# Antibody variants against a CdiI immunity protein

The target is a CdiI immunity protein domain-containing protein from Gammaproteobacteria.

Target sequence: MKTEQICYLLSAYFHQDWSCEAPDPEGIMKLFAEKEQPETVMLLKKEFEEILNRGEELSEDFIYENDGYYCPSGVGLTVLQWFKKLHETL

Starting antibody Fv, numbered sequentially along each chain: VH: QVQLVQSGAEVKKPGSSVKVSCKASGYTLTDDLVHWVRQAPGQGLEWIGVIDMDYGDTAYNQKFKGRATITADKSTSTAYMELSSLRSEDTAVYYCARVEDYDDPTNFIMDVWGQGTLVTVSS VL: QIQLTQSPSSLSASVGDRVTITCSASSSVKKFYWYQQKPGKAPKAWIYKASILESGVPSRFSGSGSGTDYTLTISSLQPEDFATYYCQQGSSYWSTFGGGTKVEIK

Predicted structure:
């Protein structure tokens, strides 16, 4: 199971100043889809499908360790529930 | 050594369709992205689209959306590109090229190319 | 859609010359590549991430640039370098290529 594109999304788009670029994660995903090449978007979809199908819960440390600055528990979501919402935008 | 071997040259009439194949030799295209790029005589390179050989997901240059169909048969390590409603300006050499699914999410250079397939559309 | 403009479209140069090819994007791009193509052959991967040489590419080649303006430079042109060079960007829904720069022997 690969997470390279997920980690890229976290570090490059959910960086420490992400909320200055969009009001919510859905807005961030819109920017991602507009600015990234088709390979990145296609592989990100595949990675989300694989991690969600596996169903293993992730701690929020996964996000932090990959330089992500979003806290799903702050809106009542687990990491996988948040990833599912991100996947649905693609 | 990795090779992409394409089907042979074709001569087509306007309004018809062409389907070009691209088969990996000495290697299995199960984790790669395969691009299709064409080159009209004396002209530059033009990107048509890409397929994920594993999942079958595609993306197309908007110019070709509705006319180009890219498919894959991963059991034979073969990608296909079909172009419909052919016109004389579709005369070109059609290339397939792979991008290996590496750990570097920021490098998608096309590192192995097929030999090219000349498609001639004449009235 | 991002347009790539290569300049010049062709040039004539002598062995030993320093050659510079430019590629300008209509808006900022983050992923940028160069390919070499000889007549009758498929393109070859040449430079990725704007500046990193593919394996087997001679050190006389270099790439630079960011944002909208990119260059490929050959410090001392050799006979095997006479070819057409294409830039490519990958920062949108689809890849686009520049129009190519043909490098010919003077």
């Amino acid at each position: 199971m690969k997470t390279e594109q997920i980690c890229y999304l976290l570090s490059a788009y959910f960086h420490q100043d992400w909320s200055c670029e969009a009001p919510d994660p859905e807005g961030i995903m819109k920017l991602f889809a507009e600015k990234e090449q088709p390979e990145t978007v296609m592989l990100l979809k595949k990675e989300f499908e694989e991690i969600l199908n596996r169903g293993e819960e992730l701690s929020e440390d996964f996000i932090y360790e990959n330089d992500g600055y979003y806290c799903p528990s702050g809106v009542g979501l687990t990491v996988l529930q948040w990833f599912k919402k991100l996947h649905e935008t693609l | 050594q990795v090779q992409l071997v394409q089907s042979g040259a074709e001569v087509k009439k306007p309004g018809s369709s062409v389907k070009v194949s691209c088969k990996a030799s000495g290697y299995t295209l199960t984790d790669d992205l395969v691009h299709w790029v064409r080159q009209a005589p004396g002209q530059g390179l033009e990107w048509i689209g890409v397929i994920d050989m594993d999942y079958g997901d595609t993306a197309y240059n908007q110019k070709f959306k509705g006319r180009a169909t890219i498919t894959a048969d991963k059991s034979t390590s073969t990608a296909y590109m079909e172009l419909s409603s052919l016109r004389s300006e579709d005369t070109a050499v059609y290339y397939c090229a792979r991008v290996e699914d590496y750990d570097d999410p920021t490098n998608f250079i096309m590192d192995v190319w097929g030999q090219g397939t000349l498609v001639t559309v004449s009235s | 859609q991002i347009q790539l403009t290569q300049s010049p479209s062709s040039l004539s140069a002598s062995v030993g010359d320093r050659v510079t090819i430019t590629c300008s994007a209509s808006s900022s791009v983050k992923k940028f590549y160069w390919y070499q193509q000889k007549p009758g052959k498929a393109p070859k991967a040449w430079i990725y991430k704007a500046s990193i040489l593919e394996s087997g590419v001679p050190s006389r080649f270099s790439g630079s640039g960011s944002g909208t303006d990119y260059t490929l430079t050959i410090s001392s042109l050799q006979p095997e370098d006479f070819a057409t060079y294409y830039c490519q960007q990958g920062s949108s829904y689809w890849s686009t290529f520049g129009g190519g720069t043909k490098v010919e022997i003077k």

All structures and binding effects here are computed predictions, not measurements.

## Step 1

Q: Heavy D57 grazes target M42 and K45, and heavy D103 lies near the like-charged target E4. What does heavy D57Q/D103R do?

A: Predicted affinity is lower, so the start remains the running best. Reversing the charge near target E4 looks helpful, but there is no reliable model of the complex to explain the loss.

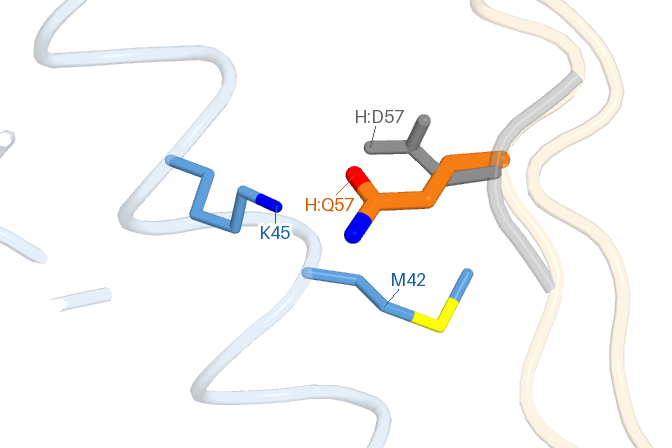
Heavy D57Q beside target M42 and K45, with the old side chain gray, the new one orange and target residues blue. Only one of the repeated predictions is pictured each time, with dashes for its possible hydrogen bonds; the description keeps to bonds found in a majority of the models.

## Step 2

Q: Heavy D101 forms a salt bridge with target K2, while heavy F108 rests against target Q37, E39, T40 and L43. How does heavy D101P/F108Y fare?

A: It is disfavored by the calculation and dropped. Proline cannot keep the salt bridge, but the binding geometry is uncertain and neither mutation is tested alone.

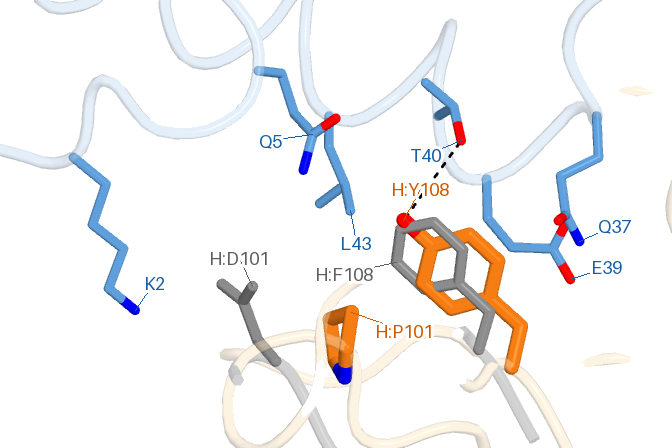
Heavy D101P/F108Y with target K2, Q5, Q37, E39, T40 and L43.

## Step 3

Q: Heavy D54 pairs with target K46 near the like-charged E50, and light Y93 touches target E34. What follows from heavy D54Y with light Y93F?

A: The variant is predicted to bind more weakly and is set aside. Losing the charge pair may matter, though no dependable structure confirms this.

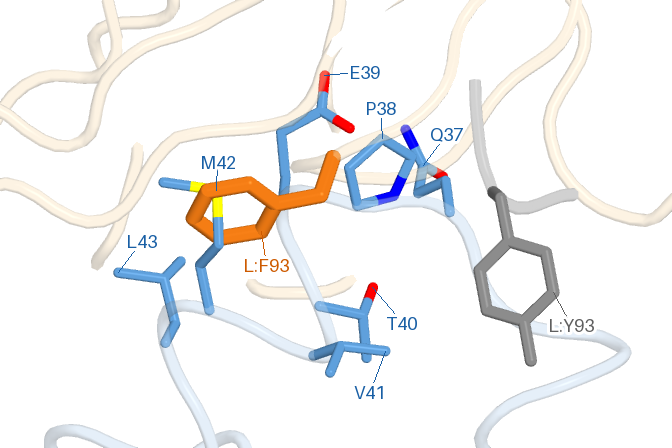
Light Y93F, overlaid on the earlier design's pose, with target Q37 through L43.

## Step 4

Q: Heavy L33 contacts target E39 and L43. Light K31 salt-bridges target E36, touches Q37 and hydrogen-bonds to T40. What happens with heavy L33F and light K31N?

A: Predicted affinity is much higher, and this becomes the running best. Heavy F33 reaches target M42 as well as E39 and L43. Light N31 keeps only target Q37, which light Y33 now also touches. Heavy H35 and W47 lose their packing against target E39 and P38, respectively. The larger ring probably covers the hydrophobic part of this helix better, although the light mutation may contribute too.

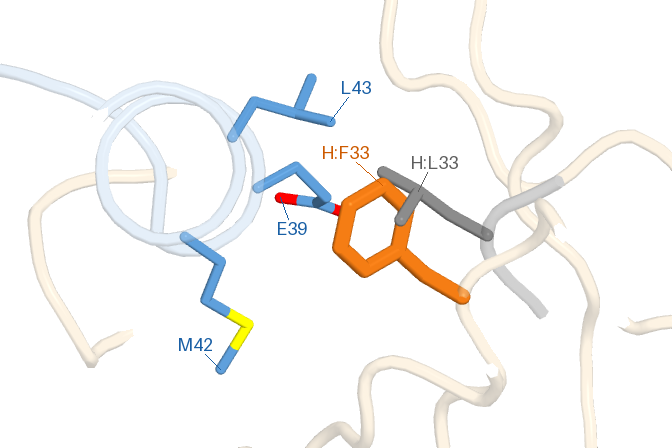
Heavy L33F with target E39, M42 and L43.

## Step 5

Q: Heavy Y55 lies against target K46 and E49, while heavy N107 has no lasting contact. What does heavy Y55D/N107I change?

A: Predicted affinity is about the same, and the running best stays. Heavy D55 only brushes target K46, and heavy W47 regains target P38. The tyrosine's packing appears dispensable here.

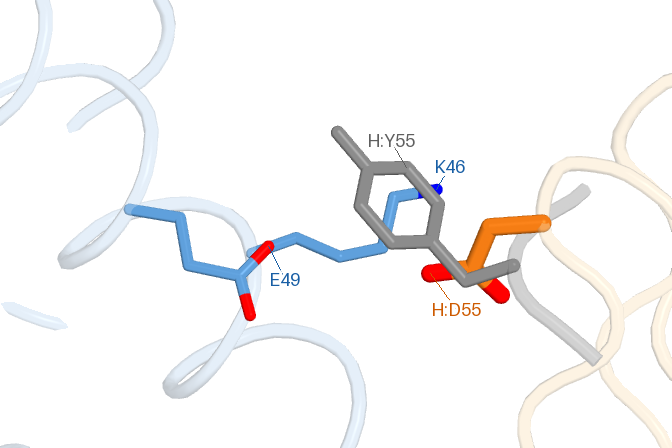
Heavy Y55D with target K46 and E49.

## Step 6

Q: Heavy F33 covers target E39, M42 and L43, and light Y93 now touches target V41. How does heavy F33Y with light Y93R compare?

A: It is far inferior by the score and is discarded. The complex cannot be modelled reliably, so a cost for placing a hydroxyl or a charge against hydrophobic residues is only a possibility.

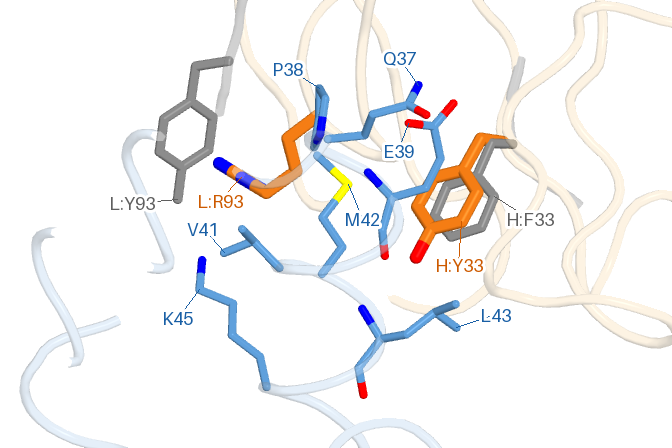
Heavy F33Y and light Y93R, overlaid on the earlier pose, with target residues including E39, V41, M42 and L43.

## Step 7

Q: Heavy F33 and F108 both lean on target E39 and L43. What is the effect of heavy F33Y/F108Y?

A: The pair is predicted to weaken binding greatly and is not kept. No trustworthy pose emerges. Since only hydroxyls are added, at least one site probably lacks the room or a hydrogen-bond partner for one.

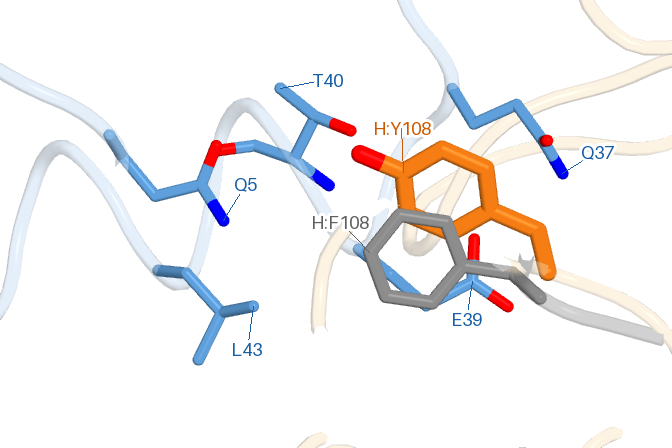
Heavy F108Y, overlaid on the earlier pose, with target Q5, Q37, E39, T40 and L43.

## Step 8

Q: Heavy F108 contacts target Q37, E39, T40 and L43, while light S91 skims target E34 through Q37. What about heavy F108Y with light S91K?

A: Predicted affinity is much lower, so the running best holds. Heavy Y108 loses target T40, and light K91 lies against target K35. A poorly accommodated hydroxyl, repulsion between the lysines, or both could be responsible.

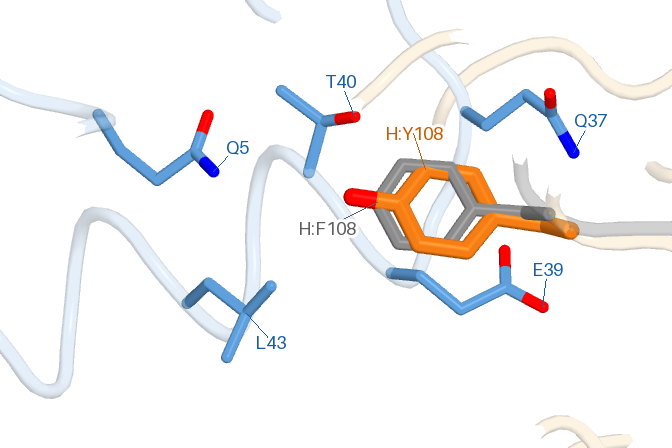
Heavy F108Y with target Q5, Q37, E39, T40 and L43.

## Step 9

Q: Heavy D57 now rests on target M42 and salt-bridges K45, and heavy V99 grazes target E39. How does heavy D57I/V99H fare?

A: The calculation strongly disfavors it, and it is dropped. Isoleucine gives up the charge pair and histidine may crowd the interface, but the pose is too uncertain to tell.

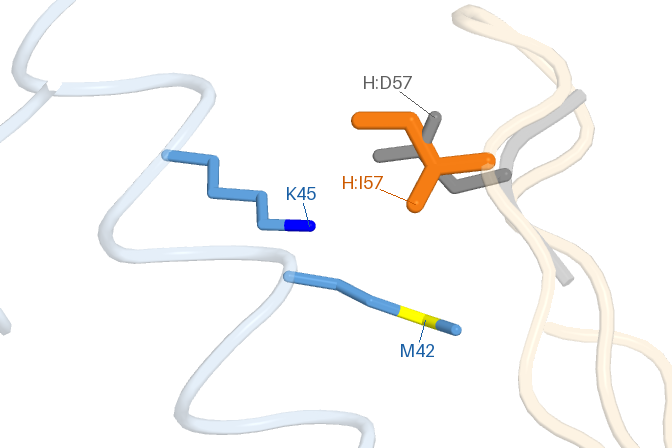
Heavy D57I with target M42 and K45.

## Step 10

Q: Heavy V50 touches target P38, and heavy D57 engages target M42 and K45. What does heavy V50T/D57L do?

A: It is predicted to bind more weakly and is left behind. Heavy T50 contacts target M42 instead, while heavy W47 picks up target P38. Heavy L57 touches target M42 and K45 without a salt bridge. Packing may be a poor substitute for that charge pair, or the polar threonine may suit its surroundings less.

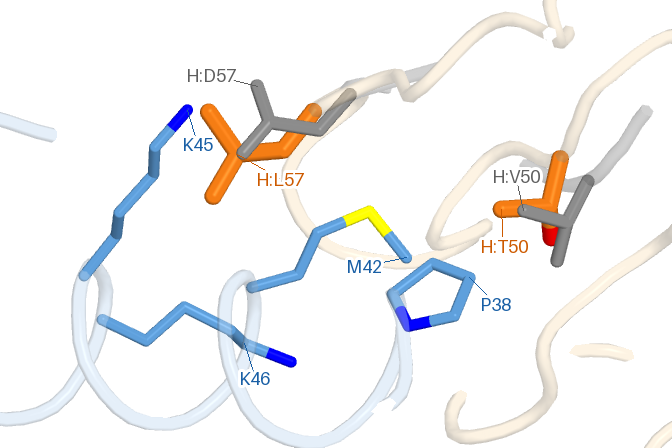
Heavy V50T/D57L with target P38, M42, K45 and K46.

## Step 11

Q: Heavy F33 meets target E39, M42 and L43, and heavy V50 meets target P38. What happens when heavy F33I/V50F relocates the aromatic ring?

A: Predicted affinity is far lower, and the running best is unchanged. No credible pose is available, but the sites may need different sizes, large at heavy 33 and small at heavy 50.

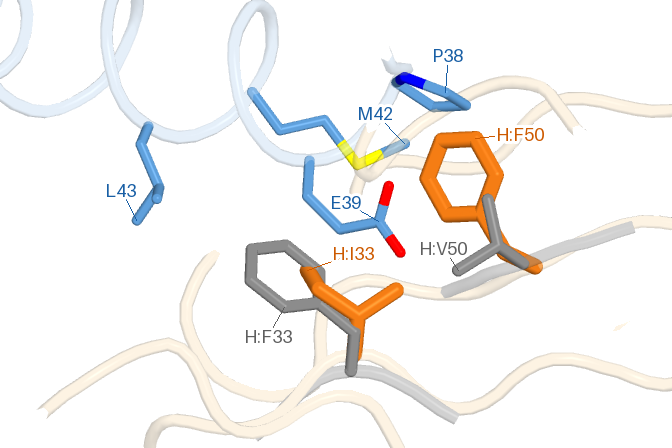
Heavy F33I/V50F, overlaid on the earlier pose, with target P38, E39, M42 and L43.

## Step 12

Q: Heavy P105 sits against target Y8, and heavy F108 against target Q37, E39, T40 and L43. How does heavy P105T/F108N compare?

A: It is far inferior by the score and is not carried forward. Heavy T105 has no stable contact and heavy N108 keeps only target Q37, though heavy W47 regains target P38. Replacing both rings with small polar side chains probably sacrifices too much packing.

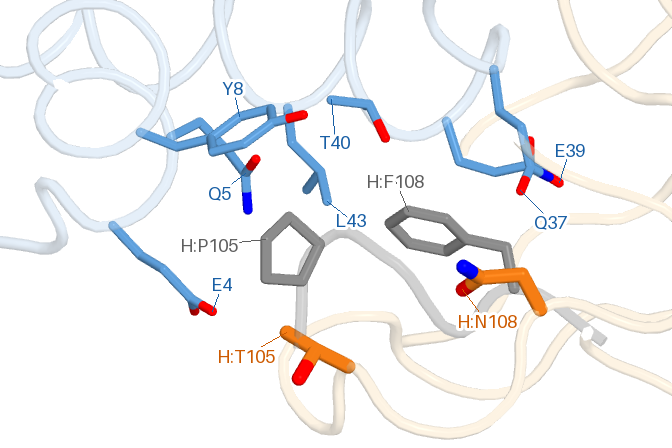
Heavy P105T/F108N with target residues including Y8, Q37, E39, T40 and L43.

## Step 13

Q: Heavy D101 pairs with target K2, while heavy Y102 has no persistent contact. What follows from heavy D101P/Y102T?

A: The pair is predicted to strengthen binding and becomes the running best. Heavy P101 meets target L43, and heavy T102 brushes target E4. Heavy A59 gains target P38, and heavy T106 gains target Y8. The mutations may reshape CDR-H3 enough to outweigh the lost salt bridge. This also casts suspicion on heavy F108Y in step 2, although the background differs.

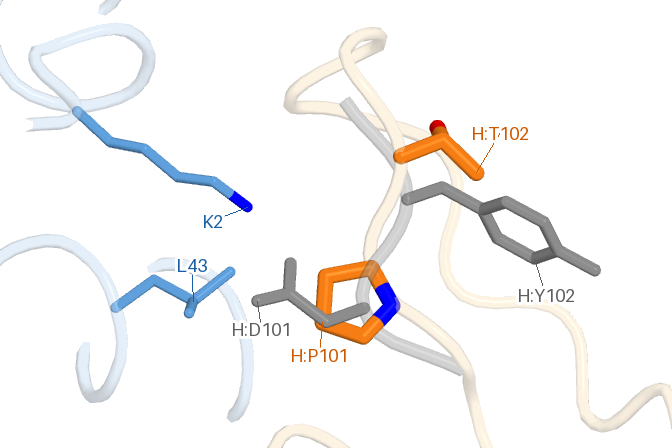
Heavy D101P/Y102T with target K2 and L43.

## Step 14

Q: Light G90 lightly touches target K35 and Q37, and light W94 makes no lasting contact. What does light G90S/W94S do?

A: This variant is predicted to bind more tightly and takes over as the running best. Light S90 nestles against target Q37 and hydrogen-bonds to it, and heavy P105 gains a backbone hydrogen bond to target Q5. A small hydroxyl plausibly suits the polar glutamine, though removing the tryptophan may help indirectly.

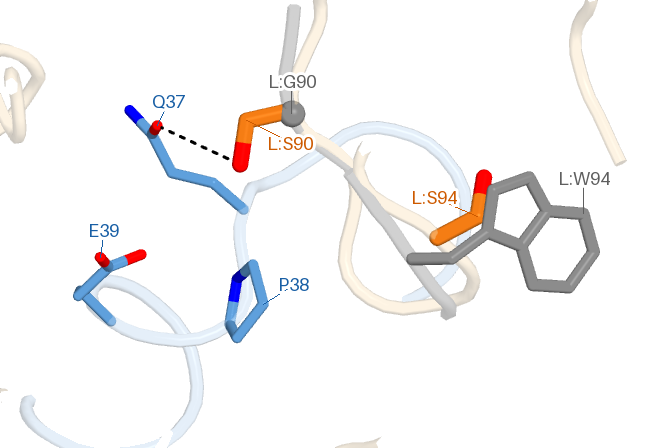
Light G90S/W94S with target Q37, P38 and E39.

## Step 15

Q: Light K30 hydrogen-bonds to target Y8 and Y13 and salt-bridges E36. Light Y93 now has no stable contact. How does light K30R/Y93D fare?

A: The calculation rates it about level, so it is not adopted. Light R30 keeps target Y13 and E36 but loses Y8, light D93 stays unengaged, and heavy D57 loses its bridge to target K45. Either positive side chain seems able to serve target E36.

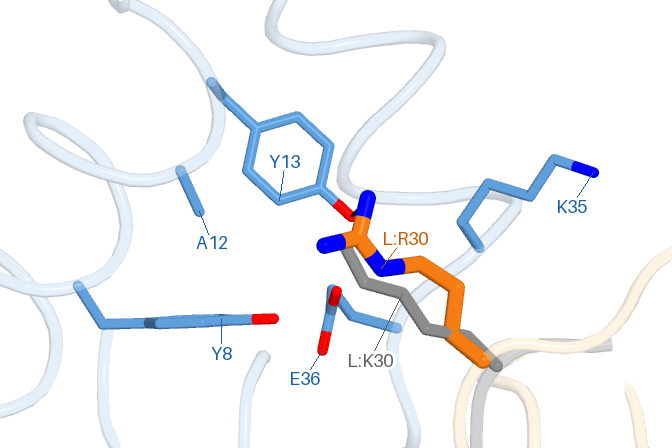
Light K30R with target Y8, A12, Y13, K35 and E36.

## Step 16

Q: Heavy D54 salt-bridges target K46, while heavy Y55 touches target K46 and E49 and hydrogen-bonds to the latter. What does heavy D54N/Y55F change?

A: Predicted affinity hardly moves, and the running best stays. Heavy N54 disengages, and heavy F55 keeps only target K46. Heavy D52 loses its bridge to that lysine, and light K30 its bond to target Y8. Heavy D57 switches from target K45 to K46, which may compensate.

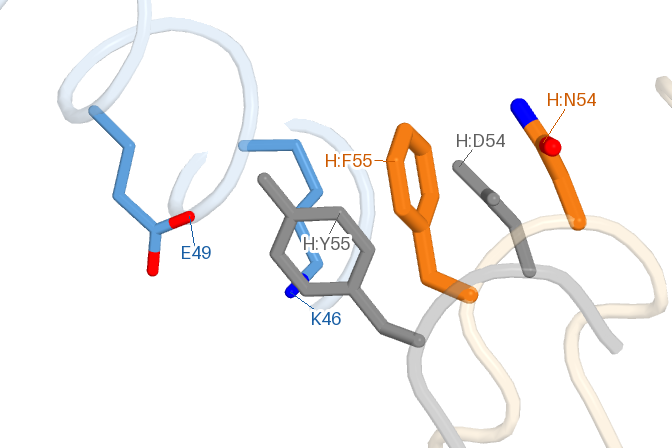
Heavy D54N/Y55F with target K46 and E49.

## Step 17

Q: Neither heavy E100 nor heavy P101 consistently touches the target in the running best. What is the effect of heavy E100P/P101A?

A: It is roughly equal by the score and is not kept. Neither new residue makes a lasting contact. Heavy P105 loses its bond to target Q5, and heavy T106 loses target Y8 and Q37. The contacts do not explain why this costs so little.

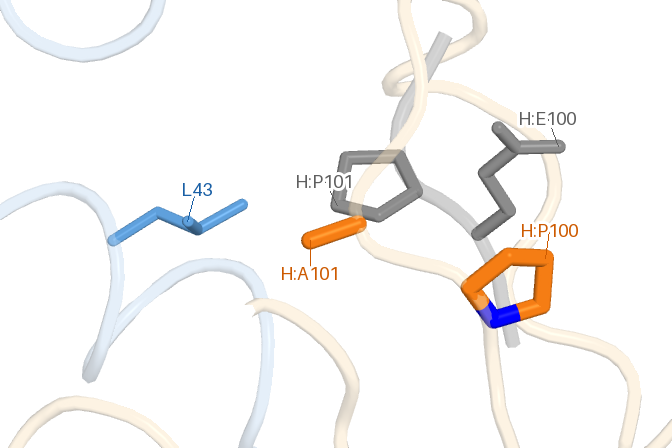
Heavy E100P/P101A with target L43.

## The overall best

The step 14 design carries heavy L33F/D101P/Y102T and light K31N/G90S/W94S. Its predicted affinity is far higher than the start's, and its interface is modelled with confidence.

Final sequence: VH: QVQLVQSGAEVKKPGSSVKVSCKASGYTLTDDFVHWVRQAPGQGLEWIGVIDMDYGDTAYNQKFKGRATITADKSTSTAYMELSSLRSEDTAVYYCARVEPTDDPTNFIMDVWGQGTLVTVSS VL: QIQLTQSPSSLSASVGDRVTITCSASSSVKNFYWYQQKPGKAPKAWIYKASILESGVPSRFSGSGSGTDYTLTISSLQPEDFATYYCQQSSSYSSTFGGGTKVEIK

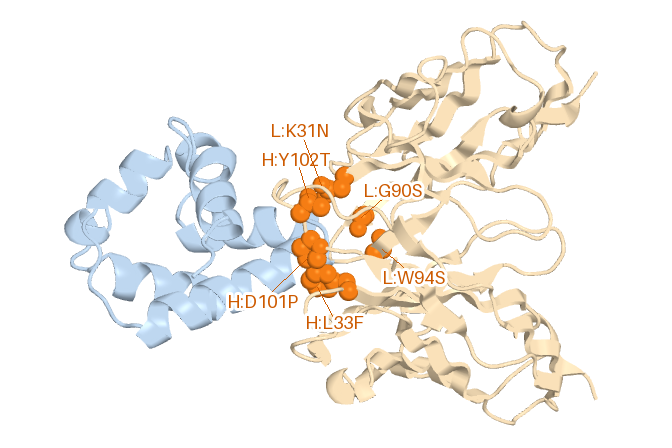
The final complex, with the target pale blue, the binder pale orange and side chains that differ from the start as orange spheres.

## What the predictions favor

Because mutations come in pairs, preferences at single positions are inferences. The predictions favor phenylalanine at heavy 33 and 108, together covering target Q37, E39, T40, M42 and L43. Compact nonpolar residues complete the packing: heavy V50 and A59 against target P38, and heavy P105 against target Y8.

On the light chain, they favor hydrogen-bond partners for target Q37, supplied by light N31, Y33 and S90, and accept lysine or arginine at light 30 beside target E36. Heavy D52, D54 and D57 complement target K45 and K46, although individual salt bridges appear replaceable and heavy 55 tolerates change.

The calculations argue against tyrosine at heavy 33 or 108, smaller side chains at those sites, added bulk at heavy 50 or 99, and uncharged replacements for heavy D57.